# Nanobody substitutions at the SPH13 interface

The target is S-protein homolog 13 (SPH13) from Arabidopsis thaliana.

Target sequence: GRLELKNEISGVASVRKAKLAVRCWSNEDDLGWNMLKPKQSRIWKFTTMNMWPFQKTEFRCQFRSGFGTTNEDVVTVFSVKDGFRKQCGVGGDECFWVAKRDGFYLRRIVKDGGGDSRKKYVDVLKSKWVWKW

Starting nanobody, numbered sequentially along the chain: QVQLQESGGGLVQAGGSLRLSCAASGFTFWEYIMGWYRQAPGKEREFVAAISWNDYTYYADSVKGRFTISRDNAKNTVYLQMNSLKPEDTAVYYCATFDFDFEDYEYKADHWGQGTQVTVSS

Predicted starting complex, target first:
């Protein structure tokens, strides 16, 4: 499996407003808070496990932007559950998330054009940035 | 340089109203979360209200329903309409900006105005 988080926050007056703080963890790893600069990605590659009665692969994150947080403070960004994997697009083993100025998006890969390496995608808004006190 | 300048404070009778203004300059106003804090004599500074870049508002429980925060991005100004004032609202009121601190990984008030005095007599 593959999880990518990309910071595409742009159209802002200062680099400070375009930075993104992210804290992600899985069952085995907690990486703490990290900062993504504009256009920077964080990528995880992993083997998915869905074995009874053992753990299922799941990644959760918290986000802090210069414009606030996601509506739900803890966001599941990858899960082996069938309902979740279908949201990530074809295959469901790779998920791509994009932070933009107005909110947090799931980038779904839709149909590869004509066997060309160029892919088309659709960005689906999952949460606007919100201020929570 | 970020500058925040409060105005509109004064002396008012209990039950009265005041409107505070905060003129901002030196930054891209509409990208920032703006807010109001207050400090009564001998007490710690406390949160009053905040308004996000996209007009979400939040209020301290003590002022909810009586105070309204608003912003005018064309004038780079944030307002605090204070109704049904009580003697316990007496304080210096400060305008502030909020931003995320990437060293401490928390939201903080970043810049402060000089303050404006509000005095509510019984």

All structures and binding outcomes here are computer predictions, not measurements.

## CDR3 and CDR2 aromatics

Do F100T and Y107Q together help or hurt? In the binder's CDR3, F100 rests on target A21 and R64. Binder Y107 touches target R64, G68, T69 and W131 and hydrogen-bonds to the backbone of S65 and G68.

Result: They hurt predicted binding badly, and the starting design remains the incumbent. The mutant cannot be placed reliably on the target. Smaller polar side chains probably cannot replace the rings, though either substitution could be responsible.

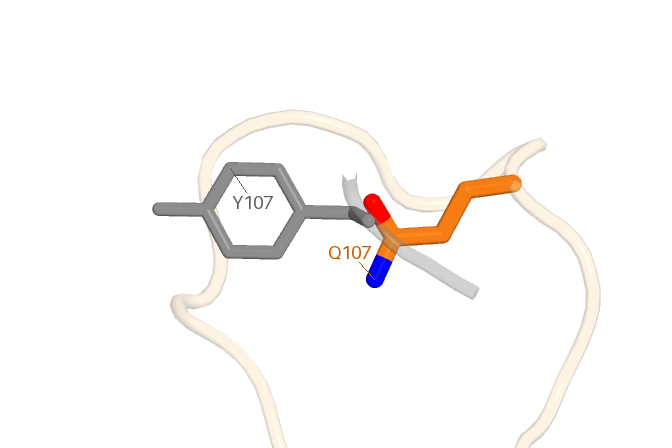
Y107Q, with the old binder laid onto the new pose, the old side chain gray and the new orange; target residues, blue in close-ups, are too distant to appear. In every panel, a dashed line is a polar contact in that particular model; the description keeps to bonds found in a majority of the models.

Would Y56H with Y105W be a gain or a loss? Binder Y56 in CDR2 touches target V130, and binder Y105 in CDR3 lies against target A21, W33 and N34.

Result: A slight predicted gain, and this mutant becomes the incumbent. W105 keeps the tyrosine's partners and adds target M35. H56 makes no steady contact, and binder D99 loses its salt bridge to target K17. The broader indole may cover its patch better, but its effect is not isolated.

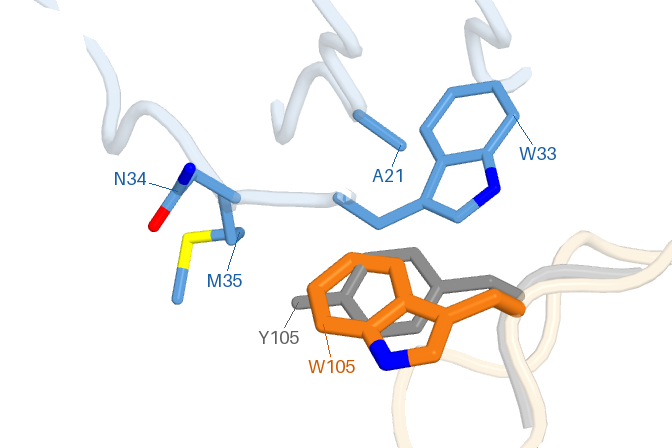
Y105W beside target A21, W33, N34 and M35.

Does F102Y weaken or strengthen binding? This CDR3 phenylalanine sits against target K19, L20, A21 and M35.

Result: It sharply weakens predicted binding, leaving no dependable pose. Only a hydroxyl is added, which suggests a snug, largely nonpolar site that cannot accommodate it.

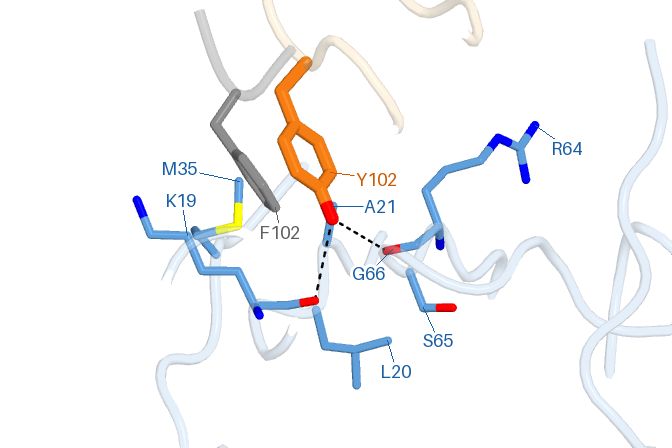
F102Y among target K19, L20, A21, M35, R64, S65 and G66.

## CDR1 and its neighbouring loops

Were the binder to carry W30T and F100E, how would it fare? Its W30, in CDR1, only grazes target R101, while its F100 contacts target A21 and R64.

Result: Likely far worse than the incumbent. No convincing complex emerges. Glutamate might seem a match for target R64, but the site may need a ring against the arginine instead. W30T could also contribute.

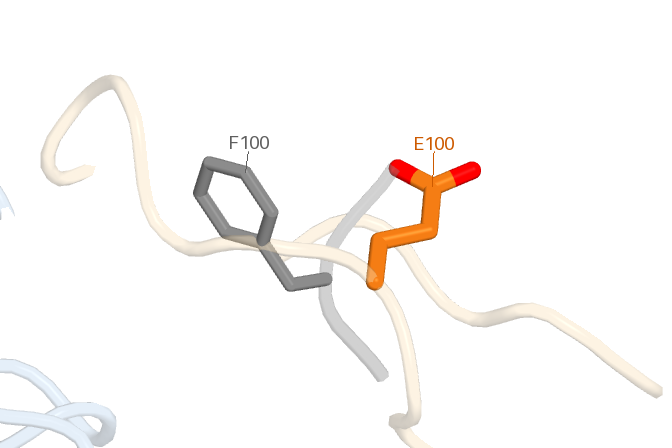
F100E, with the old binder laid onto the new pose and no target residue near enough to draw.

Do W30S, E31L and Y32E in CDR1 help or hurt? Binder W30 brushes target R101, and binder Y32 leans on target K17. Binder E31 touches target V12, A13 and K17, hydrogen-bonding to the A13 backbone and, through its own backbone, to K17.

Result: They hurt greatly in the prediction, and the binder's position becomes uncertain. Leucine cannot form glutamate's side-chain hydrogen bond, and Y32E removes a ring from beside a lysine. Either could matter, as could W30S.

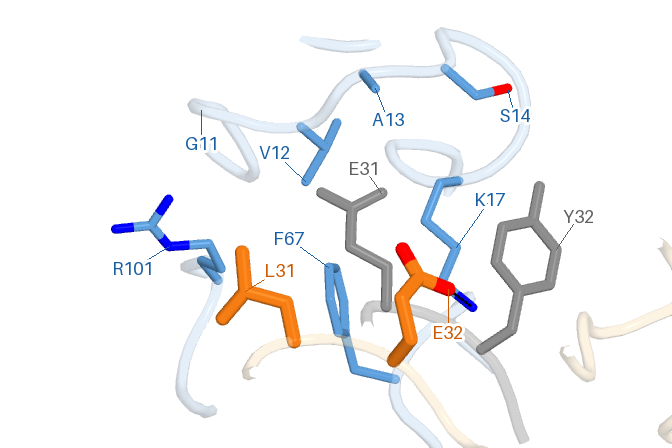
E31L and Y32E near target V12, A13, S14, K17, F67 and R101.

Would W30D, W53T and A109F be a gain or a loss? Binder W30 skims target R101. In CDR2, W53 touches target F67 and hydrogen-bonds to its backbone, while A109 in CDR3 has no steady partner.

Result: A predicted gain, and all three substitutions enter the incumbent. D30 forms a salt bridge with target R101, T53 still touches F67 without the hydrogen bond, and F109 has no steady contact. Binder I33, A50 and H56 pick up target F67, W131 and V130, respectively, while binder Y58 loses a hydrogen bond to the W131 backbone. The new charge pair is a plausible reason, but no substitution can take sole credit.

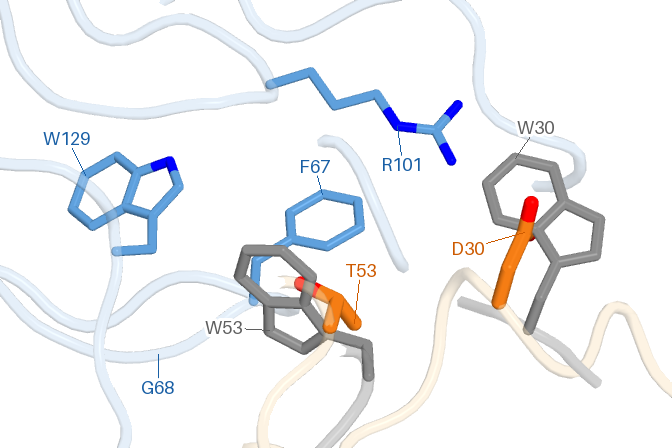
W53T and W30D with target F67, G68, R101 and W129.

## Charges in CDR3 and CDR1

Do D30W, W105R and F109A weaken or strengthen binding? Binder D30 pairs with target R101, binder W105 covers target A21, W33, N34 and M35, and binder F109 lacks a steady partner.

Result: They weaken modelled binding severely, with no trustworthy placement. Arginine is probably a poor replacement for an indole on this uncharged patch, although the reversions at 30 and 109 cloud that reading.

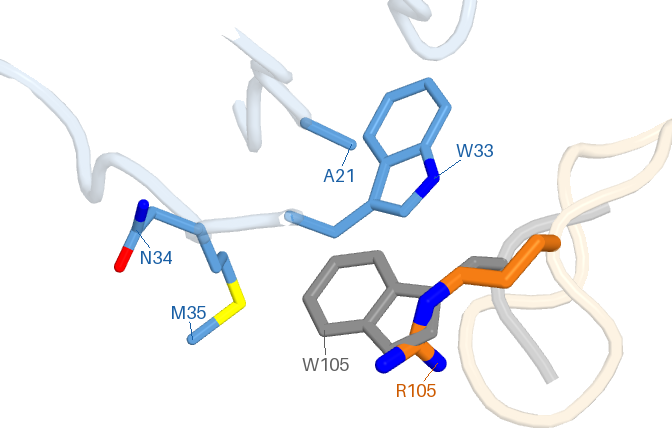
W105R beside target A21, W33, N34 and M35.

How would the binder fare with I33K? This CDR1 isoleucine touches the rings of target F67 and W131.

Result: Likely far worse than the incumbent. K33 keeps target W131 but loses F67. Binder D30 loses its salt bridge, and binder A50 and H56 part from target W131 and V130. Placing a charge in this hydrophobic spot seems to unsettle the surrounding interface.

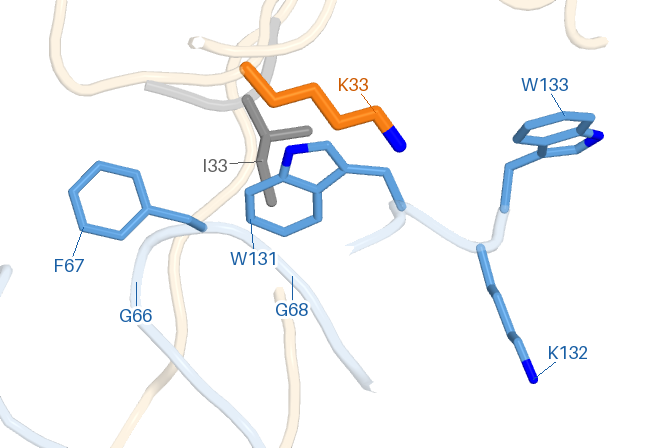
I33K with target G66, F67, G68, W131, K132 and W133.

Do D30W, D99K and F109A help or hurt? In CDR3, D99 lies against target R16 and forms salt bridges with R16 and K17. Binder D30 pairs with target R101, and binder F109 has no regular contact.

Result: They hurt predicted binding heavily, and no reliable pose is found. A lysine facing target R16 and K17 would be expected to turn attraction into repulsion, though the reversions may add to the damage.

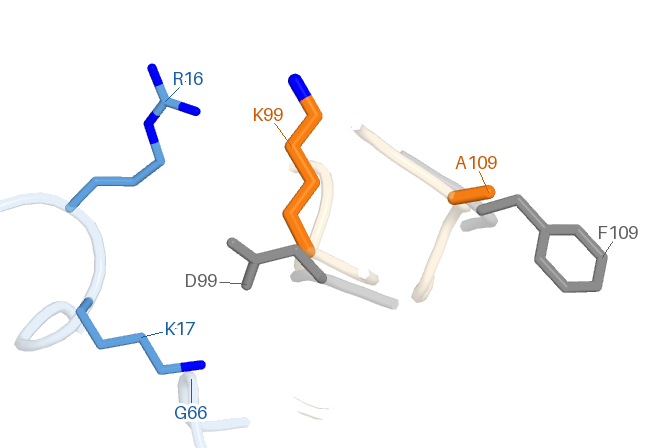
D99K and F109A with target R16, K17 and G66.

## CDR3 positions 98 to 102

Would D30W, F100Q and F109A be a gain or a loss? Binder F100 meets target A21 and R64, binder D30 bridges to target R101, and binder F109 touches nothing consistently.

Result: A large predicted loss, with the binding geometry unresolved. Even a neutral polar residue may be a poor substitute for the ring at 100, but the same reversions prevent a clean verdict.

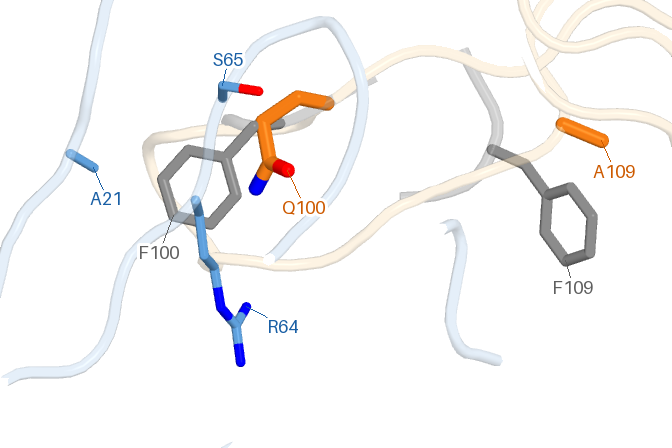
F100Q and F109A with target A21, R64 and S65.

Does F98I weaken or strengthen binding? Binder F98, near the start of CDR3, rests against target W131.

Result: It greatly strengthens predicted binding, and the mutant becomes the incumbent. I98 touches the same tryptophan, so the contacts do not explain the improvement. A smaller, branched hydrophobic side chain may simply fit more comfortably.

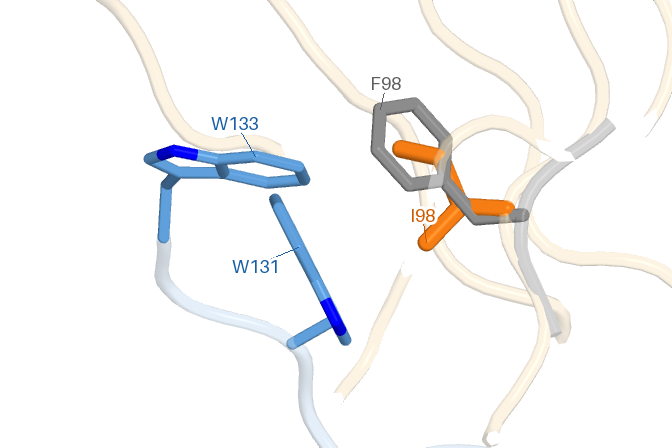
F98I beside target W131 and W133.

Were the binder to carry I33M, H56M and F100Q, how would it compare? Its I33 touches target F67 and W131, its H56 target V130 and K132, and its F100 target A21 and R64.

Result: Likely far worse than the incumbent. M33 trades target F67 for W133, M56 keeps only V130, and Q100 leaves its patch for target W131. Binder D30 and E31 gain hydrogen bonds, but E31 loses target F67 and its salt bridge to R101. Lost packing at 33 and 100 may outweigh the new contacts, though the effects cannot be separated.

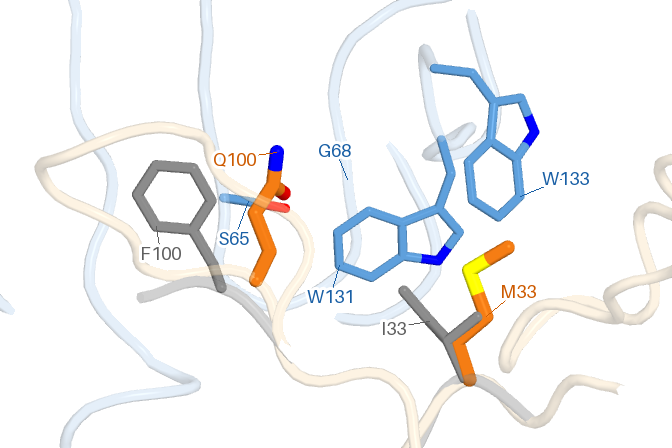
F100Q and I33M with target S65, G68, W131 and W133, the old binder laid onto the new pose.

Does F102I help or hurt? Binder F102 nestles against target K19, L20, A21 and M35.

Result: It hurts greatly in the prediction, and the binder shifts. I102 keeps target K19 and L20 but exchanges A21 and M35 for R64 and S65. Among other rearrangements, binder E31 loses its salt bridge to target R101. Since tyrosine also fares poorly, the site appears to need both a flat ring and a nonpolar tip.

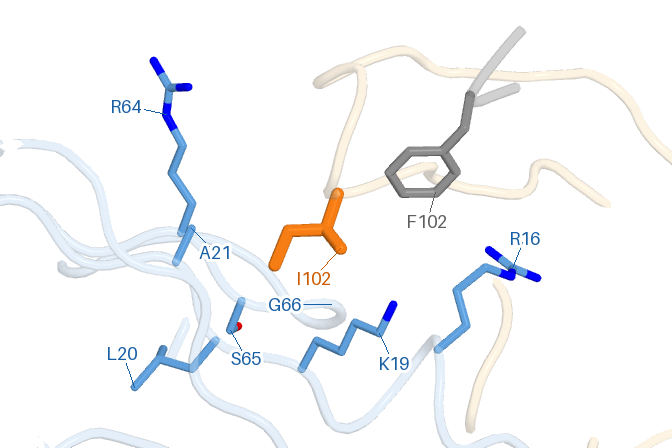
F102I with target R16, K19, L20, A21, R64, S65 and G66, the old binder laid onto the new pose.

Would D30W with F100E be a gain or a loss? Binder D30 pairs with target R101, and binder F100 lies on target A21 and R64.

Result: A large computed loss, without a credible bound arrangement. Removing both a salt bridge and an aromatic contact probably costs more than glutamate can recover.

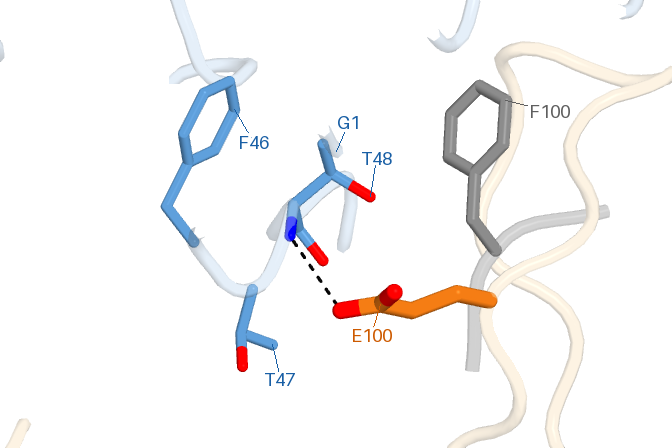
F100E with target G1, F46, T47 and T48, the old binder laid onto the new pose.

## The whole interface

The best design is the F98I mutant, which also carries W30D, W53T, Y56H, Y105W and A109F. It is predicted to bind far better than the start, with a confidently modelled interface.

Final sequence: QVQLQESGGGLVQAGGSLRLSCAASGFTFDEYIMGWYRQAPGKEREFVAAISTNDHTYYADSVKGRFTISRDNAKNTVYLQMNSLKPEDTAVYYCATIDFDFEDWEYKFDHWGQGTQVTVSS

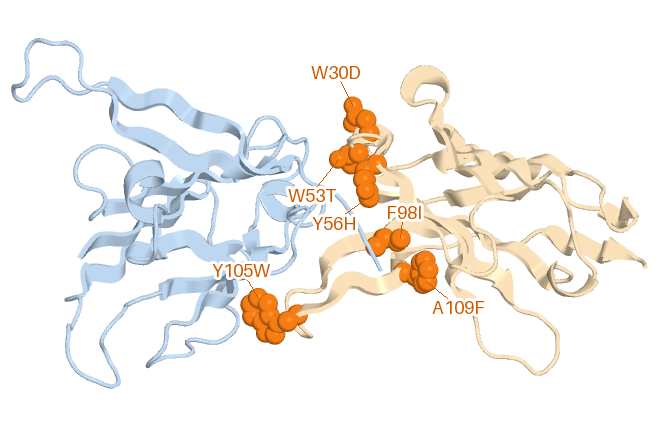
The final complex, with the target pale blue, the binder pale orange and side chains that differ from the start as orange spheres.

The predictions favor an aromatic CDR3 over the target surface around A21, M35 and R64. The clearest case is phenylalanine at binder 102, where both tyrosine and isoleucine are best avoided. Keeping F100, W105 and Y107 is also favored, though that evidence comes from combined substitutions. Every mutant with a polar or charged residue at 100 fares far worse.

Around target F67 and W131, the predictions favor compact side chains: isoleucine over phenylalanine at binder 98, isoleucine over lysine at 33 and, less certainly, threonine at 53. Opposite target K17 and R101, they favor designs with acidic residues at binder 30, 31 and 99, although none is tested alone. They argue against removing those acids or introducing a positive charge at binder 33, 99 or 105.